Side-chain swaps in a minibinder designed against ferredoxin:thioredoxin reductase

The target was bacterial ferredoxin:thioredoxin reductase.

Target sequence: MNDTIEKFETDARKLVDDYVAENPYELNPDSHHVDKIIKSLAKRKLKNGFFYCPCRMLSDDKEIDAKIICPCEYHKEEIEKDGICSCDLFVSPDYKPASAV

Starting binder sequence: NMARMIRRIRRLVRGSTRRGRRIIQLYTRILELAQRLRRRRFANMKEDIARFLRHVEEEARRGEDYDRIIAILESMLEQLQDALQIQREDEENQ

The predicted pose of the binder on its target:
């Protein structure tokens, strides 16, 4: 069973790497933070059965909860508005923490 | 305003029942703990908490299914405690 969390960490890493390879977003360049989100996703999978967003709250409604399986339904709108999604995981290609222009 | 929110839930579930008292206790504890979330990555969790507590108020206003309300609040509390543990671990590594 302890091997299960390590497997889920590997699966979560693959999930986010595959996503940025196929979409116009990038991972946050802060790799330490990305690693923490990966571990949190794995704990969500272990505890709740899916890679639910670790920065949002699960409800009692599985249809609502499905919307926050990583990558959540909201991340594209968040990236468009803020340059970065709410968990600080995915960023736009031109994201800067403070405006450089 | 936390005090105003607590007064509101007390009006909505008022009626001396054991389940009503449990709802007020859980609601109050969630508000107290939510104020301790400081990291930016939990900003949406704080918004989710506010939204879910409004849903609880609506369910309570209808006077229905206190067991379901309690289950929602208990799940919220567990998730909030997990988030606070992660926050403590992050701060210890600074």
């Amino acid at each position: 069973m302890n091997d299960t969390i390590e497997k889920f960490e590997t699966d979560a890493r693959k999930l986010v790497d595959d996503y940025v390879a196929e979409n116009p977003y990038e991972l946050n360049p802060d790799s330490h933070h990305v690693d923490k989100i990966i571990k949190s996703l794995a704990k969500r999978k272990l505890k709740n059965g899916f890679f639910y967003c670790p920065c949002r709250m699960l409800s009692d409604d599985k249809e609502i909860d499905a919307k926050i399986i990583c990558p959540c339904e909201y991340h594209k709108e968040e990236i468009e508005k803020d340059g970065i999604c709410s968990c600080d995981l995915f960023v736009s290609p031109d994201y800067k923490p403070a405006s450089a222009v | 305003n936390m005090a105003r929110m607590i007064r509101r839930i007390r009006r909505l579930v008022r009626g001396s029942t054991r389940r009503g008292r449990r709802i007020i206790q859980l609601y109050t504890r969630i508000l107290e703990l939510a104020q301790r979330l400081r990291r930016r990555r939990f900003a949406n969790m704080k918004e989710d908490i506010a939204r879910f507590l409004r849903h609880v108020e609506e369910e309570a206003r209808r006077g229905e299914d206190y067991d379901r309300i309690i289950a929602i609040l208990e799940s919220m509390l567990e998730q909030l405690q997990d988030a606070l543990q992660i926050q403590r671990e992050d701060e210890e590594n600074q």

Every structure and outcome described here was predicted by computation, and none was measured.

The first step made two swaps in the binder, Ile49Ala and Ile72Leu, which together are expected to help. In helix 3, the smaller Ala49 still rested against target Met57, and in helix 4, Leu72 met target Asp60 as isoleucine had. Binder Leu80 also reached Met57, and binder Arg41 settled against target His33. Trimming residue 49 may have let the helices fit more closely around the methionine, although neither swap was tested alone. This design became the reference, the best so far and the basis for further swaps.

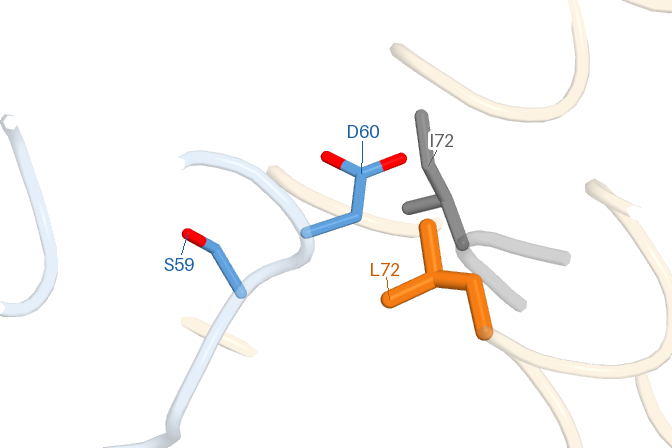
Ile72Leu beside target Ser59 and Asp60, with the old side chain in gray, the new one in orange and target residues in blue. Here and below, any dashes link polar atoms that lie close in one sampled model; some don't hold up in repeat predictions, and the text doesn't count them.

Ala49Val with Glu89Gln is expected to hurt. Despite its greater size, Val49 only grazed target Met57, while binder residue 89 stayed at the fringe of target Lys36. A branched side chain may have fitted less well among the existing neighbors of Met57, but the lost charge at position 89 could also have mattered. The reference was kept.

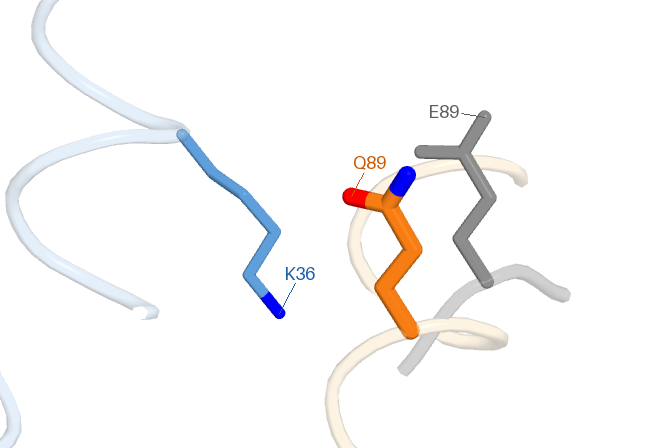
Glu89Gln shown with target Lys36.

The next step, Asp48Pro with Asp90Pro, is expected to hurt greatly and was discarded. Binder Asp48 had hydrogen-bonded to the backbone of target Met57, and Asp90 had formed a salt bridge with target Lys36. Both links disappeared, though Pro48 still touched Met57. The binder shifted on the target, its Arg41 leaving target His33 for Ser86 and Asp88. Proline lacks the amide hydrogen that a helix uses, so distortion of both helices plausibly compounded the losses.

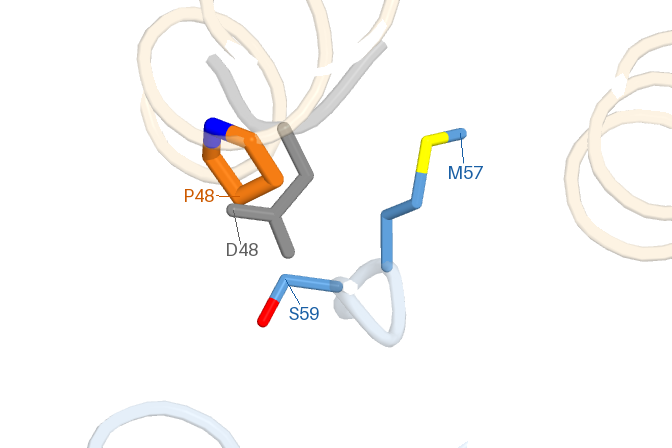
Asp48Pro near target Met57 and Ser59, with the old binder laid onto the new pose.

Pairing Ala49Leu with Asp82Phe is expected to hurt severely. Leu49 made only marginal contact with target Met57, and binder Leu80 lost its hold on that residue. Phe82 lay against target Ser40 and Pro54, but gave up the aspartate's salt bridges to target Lys43 and Lys47. Crowding near the methionine, loss of charge pairing or both could account for the result, and neither swap was retained.

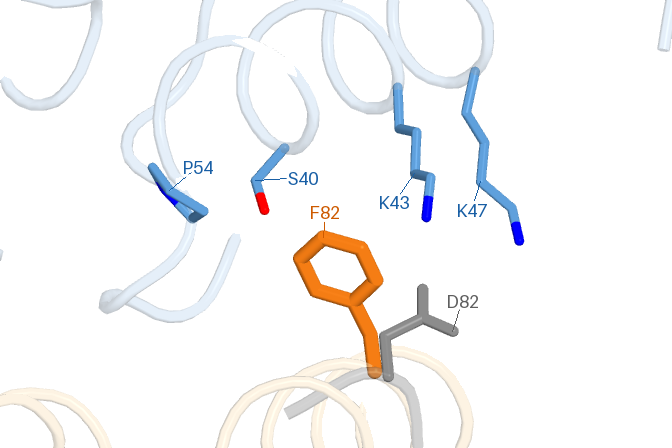
Asp82Phe among target Ser40, Lys43, Lys47 and Pro54.

Arg41Ile, in the binder loop before helix 3, is expected to help. Arginine had hydrogen-bonded to target His33 and lain against His33, Cys55 and Cys87. Isoleucine gave up the hydrogen bond, kept all three packing partners and added target Asp88. This cysteine-containing patch apparently suited a compact nonpolar side chain better than a long, flexible, charged one. The swap was carried into the reference.

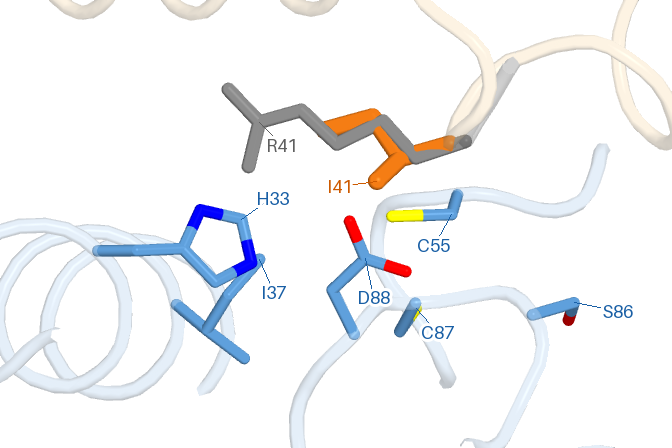
Arg41Ile with target His33, Ile37, Cys55, Ser86, Cys87 and Asp88.

Glu89Trp is expected to make little difference. The glutamate had no lasting contact with the target, whereas tryptophan leaned on target Lys36. Covering a flexible lysine probably offered little, and the reference stood.

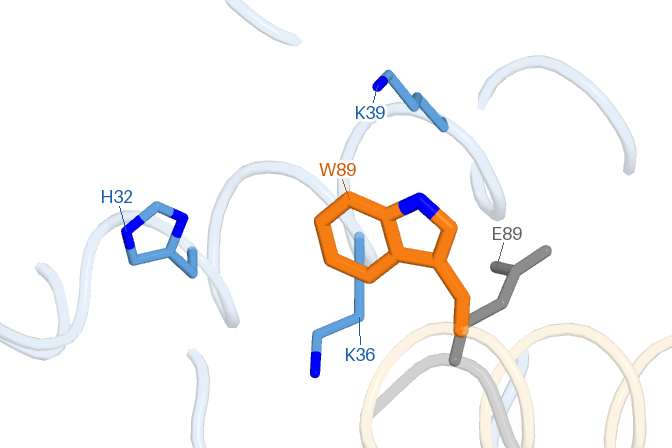
Glu89Trp near target His32, Lys36 and Lys39.

No appreciable change is expected from Ala43Arg, which was not kept. Neither side chain at this helix 3 position engaged the target steadily. Nearby, binder Arg40 merely moved a hydrogen bond from the backbone of target Cys85 to that of Ser86.

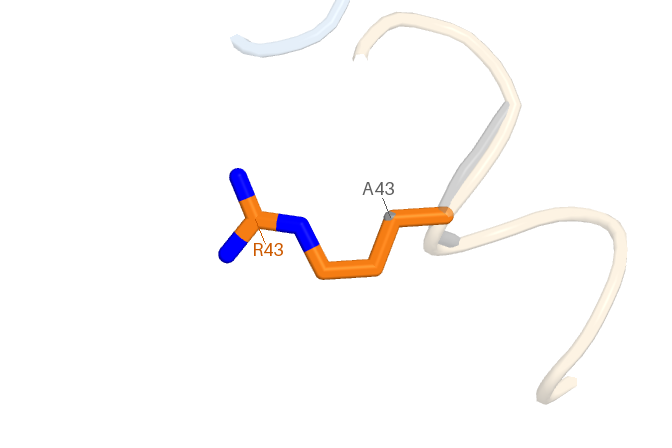
Ala43Arg, with no target residue close enough to be drawn.

Gln79Tyr, in helix 4, is expected to hurt. Glutamine had made hydrogen bonds to target Arg44 and the backbone of target Leu58 while lying across Met57 and Leu58. Tyrosine preserved the packing but neither bond. The site therefore seemed to depend on the amide's ability to donate and accept hydrogen bonds at the proper reach, and Gln79 stayed.

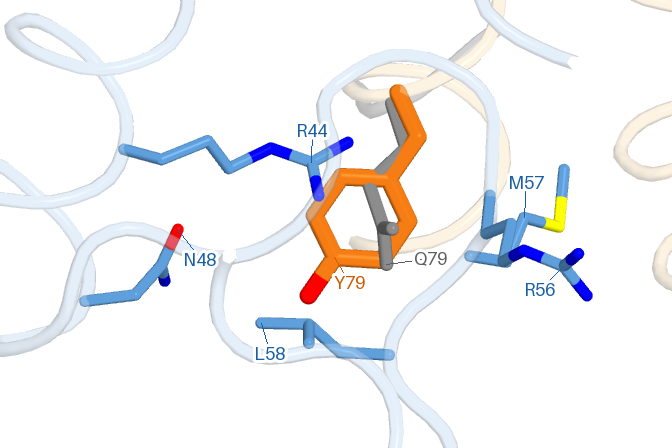
Gln79Tyr surrounded by target Arg44, Asn48, Arg56, Met57 and Leu58.

Together, Asp48Tyr and Arg68Tyr are expected to hurt. Tyr48 touched target Met57 without bonding to its backbone, and the main-chain hydrogen bond between binder Met45 and target Cys55 also vanished. Tyr68 replaced a salt bridge to target Asp60 with a hydrogen bond, and binder Leu72 gained contact with that aspartate. The two lost backbone bonds were a likely cause, though the swaps were not separated. The reference was unchanged.

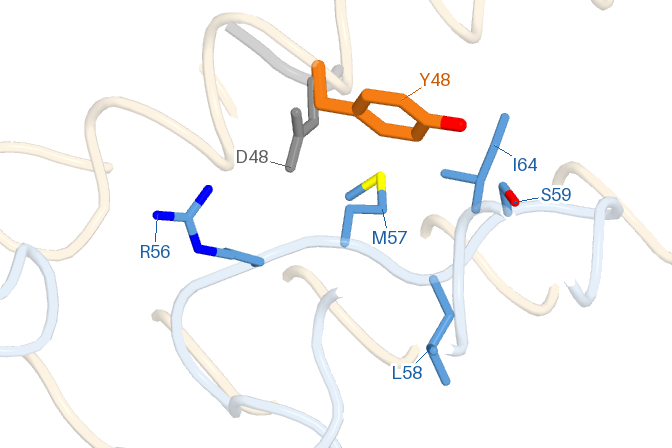
Asp48Tyr alongside target Arg56, Met57, Leu58, Ser59 and Ile64.

The following step combined Phe52Asn and Glu59Met in helix 3, and it is expected to help. Phenylalanine had spread over target Met57, Leu58 and Ser59. Asparagine kept the Ser59 contact and hydrogen-bonded to the Leu58 backbone. Binder Met59 just brushed target Asp60, whereas the glutamate had had no steady partner. Asp60 lost its salt bridge with binder Arg68 but gained a hydrogen bond from His55 and packing from Leu72, and binder Glu78 came to rest on target Lys47. Satisfying a backbone polar group and removing a negative charge near Asp60 may each have contributed. Both swaps entered the reference.

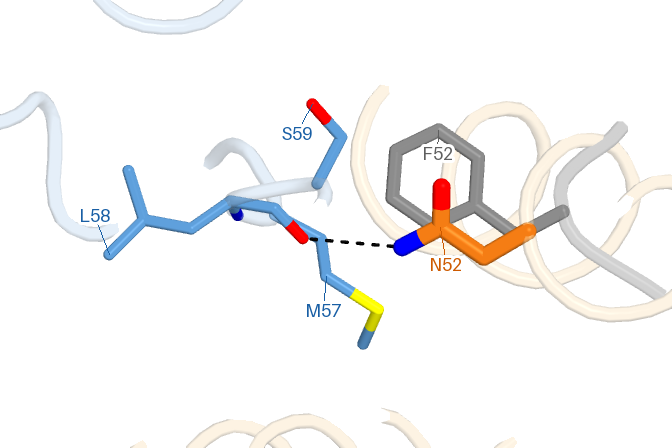
Phe52Asn beside target Met57, Leu58 and Ser59.

Gln79Ala combined with Asp82Asn is expected to hurt, and was set aside. Ala79 retained only a contact with target Met57, losing the hydrogen bonds and packing with target Arg44 and Leu58. Asn82, similar to aspartate in shape but uncharged, held neither target Lys43 nor Lys47. Helix 4 thus lost two sets of polar links, whose separate costs could not be told apart.

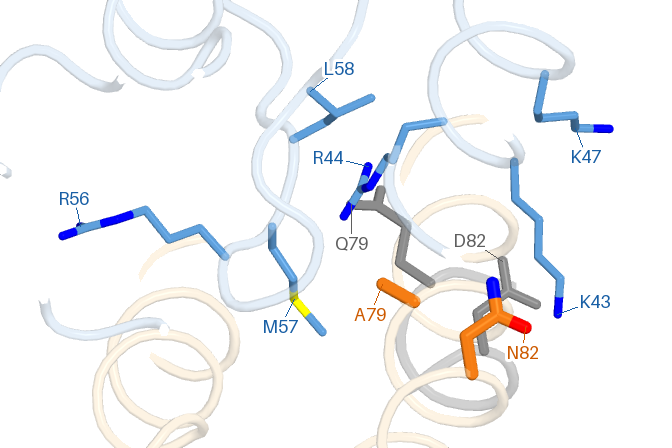
Gln79Ala and Asp82Asn with target Lys43, Arg44, Lys47, Arg56, Met57 and Leu58.

Glu89Arg with Asp90Glu is expected to leave binding about the same. Binder residue 89 still only skimmed target Lys36. The longer Glu90 stayed against that lysine but exchanged the salt bridge for a hydrogen bond to target His33, perhaps a roughly even trade. The pair was not carried forward.

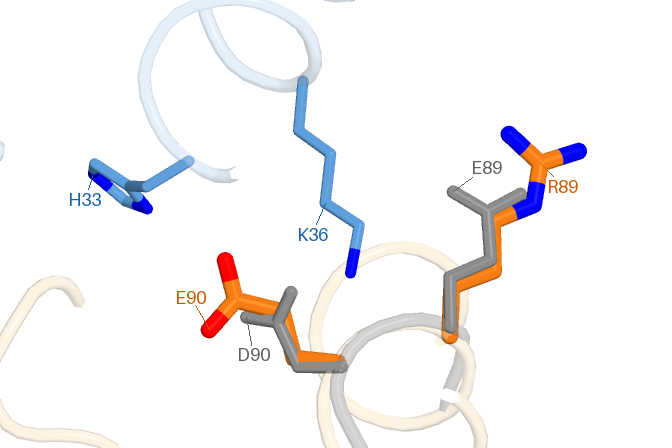
Asp90Glu and Glu89Arg near target His33 and Lys36.

Asp48Leu and Leu72Asn, made together, are expected to hurt badly. Leu48 touched target Met57 but had no side-chain group able to bond to its backbone, and the bond between binder Met45 and target Cys55 was lost again. Asn72 fell away from target Ser59 and Asp60, and binder Asn52 no longer lay against Ser59. Removing a polar anchor and a packing contact at once probably loosened the grip along this target loop. The reference was retained.

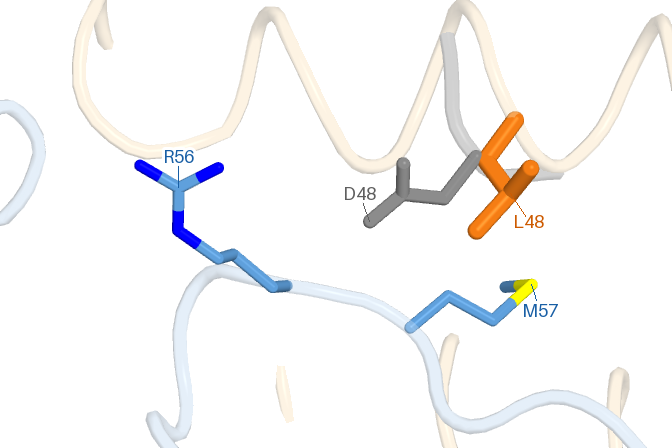
Asp48Leu next to target Arg56 and Met57.

Glu78Asp is expected to be neutral. The shorter binder side chain stopped packing against target Lys47 but preserved the salt bridge, suggesting that the extra methylene mattered little. Glutamate remained in the reference.

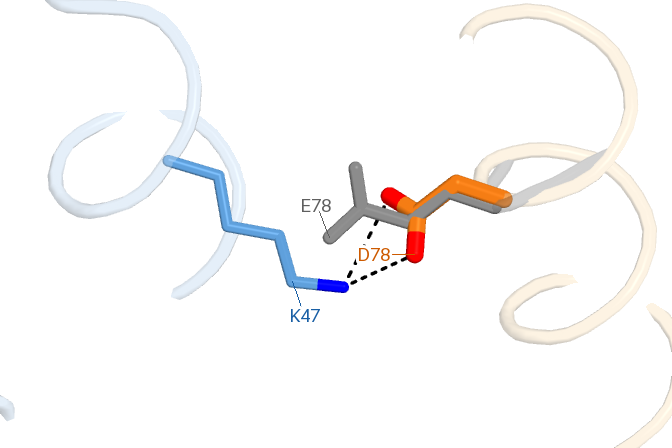
Glu78Asp shown with target Lys47.

At the same position, Glu78Trp is expected neither to help nor to hurt, and was not adopted. Tryptophan lay across target Lys43, Arg44 and Lys47, whose long side chains offer nonpolar surface. Lys47 lost its salt bridges to binder residues 78 and 82, while Asp82 gained a hydrogen bond to target Ser40. The new contacts may have offset the lost charge pairs.

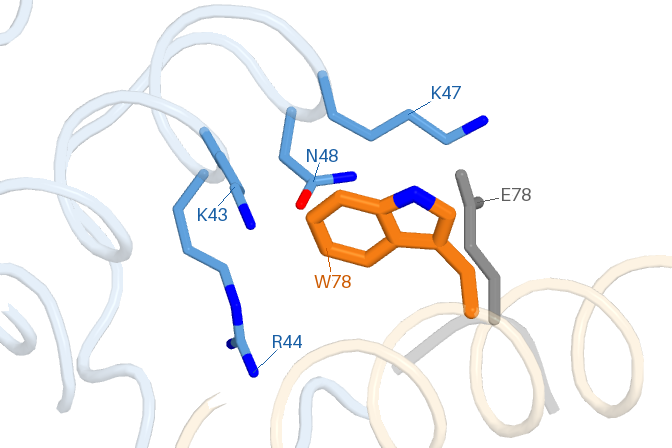
Glu78Trp among target Lys43, Arg44, Lys47 and Asn48.

Little net effect is expected from Met76Phe. The ring kept the contact with target Met57 and added Ser59, while binder His55 and Arg68 gained interactions with target Asp60. Against this, binder Met45 lost its backbone bond to target Cys55, and Ala49 and Asn52 lost their packing on target Met57 and Ser59, respectively. Gains and losses seemed to cancel, and Met76 stayed.

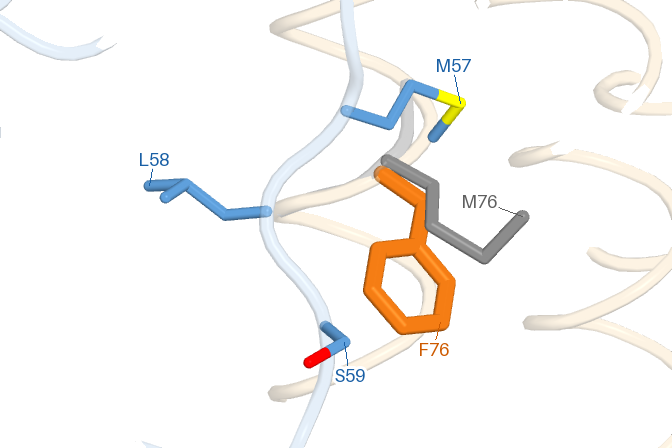
Met76Phe beside target Met57, Leu58 and Ser59.

Asn44His, in helix 3, is expected to change little. Histidine rested on target Arg56 as asparagine had, but dropped the hydrogen bond to target Ser86, which therefore appeared dispensable. The reference was left as it was.

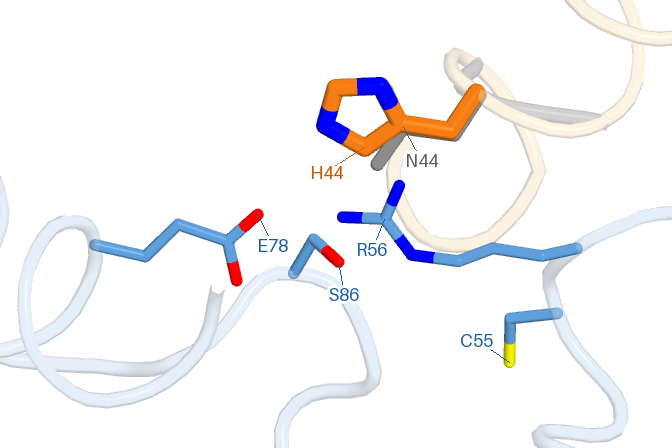
Asn44His with target Cys55, Arg56, Glu78 and Ser86.

Ala49Val with Leu80Ala is expected to have no clear effect, and was not kept. Val49 sat against target Met57, Ala80 scarcely reached it, and binder Asn93 gained packing with target His32. Valine had fared worse when paired with Glu89Gln, so shrinking residue 80 may have made room for it here, although no single swap tested that idea.

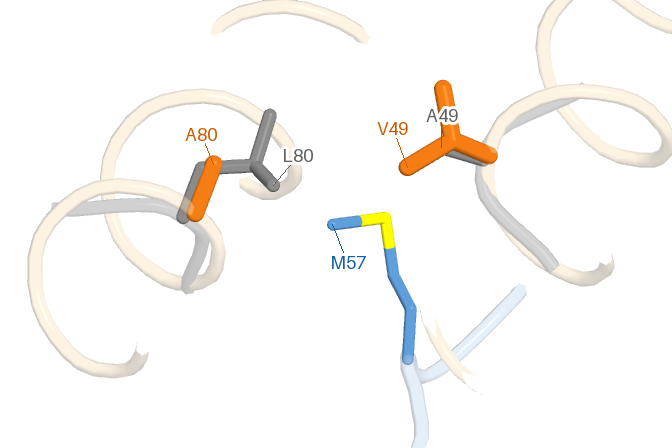
Ala49Val and Leu80Ala around target Met57.

The best design overall was the reference carrying Arg41Ile, Ile49Ala, Phe52Asn, Glu59Met and Ile72Leu. Relative to the start, these swaps together are expected to help greatly, and the interface was predicted with confidence.

Final binder sequence: NMARMIRRIRRLVRGSTRRGRRIIQLYTRILELAQRLRRRIFANMKEDAARNLRHVEEMARRGEDYDRIIALLESMLEQLQDALQIQREDEENQ

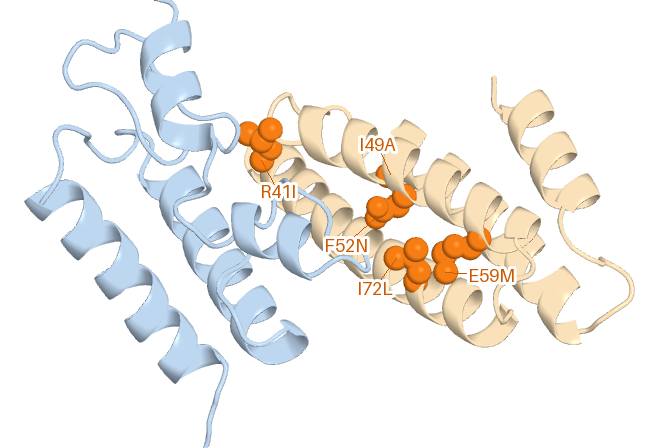
The whole final complex, with the target in pale blue, the binder in pale orange and side chains that differ from the start as orange spheres.

The predictions favored a binder that surrounded target Met57 with nonpolar side chains and hydrogen-bonded to the target backbone from Cys55 to Leu58. Binder Met45, Ala49, Met76 and Leu80 supplied the nonpolar surface, while the Met45 backbone and the polar side chains of Asp48, Asn52 and Gln79 supplied the bonds. Around this center, the favored binder residues were a compact hydrophobic Ile41 against target His33, Cys55 and Cys87, Leu72 against target Ser59 and Asp60, and an acidic Asp82 facing target Lys43 and Lys47.

Binder positions 43, 44, 76 and 78 tolerated the swaps tried without gain, as did position 89 with tryptophan or arginine and position 90 with glutamate. The predictions disfavored replacing Gln79 and, on the evidence of paired swaps only, replacing Asp48, removing the charge of Asp82, putting asparagine at position 72, enlarging residue 49 while Leu80 remained, and placing proline in the interface helices.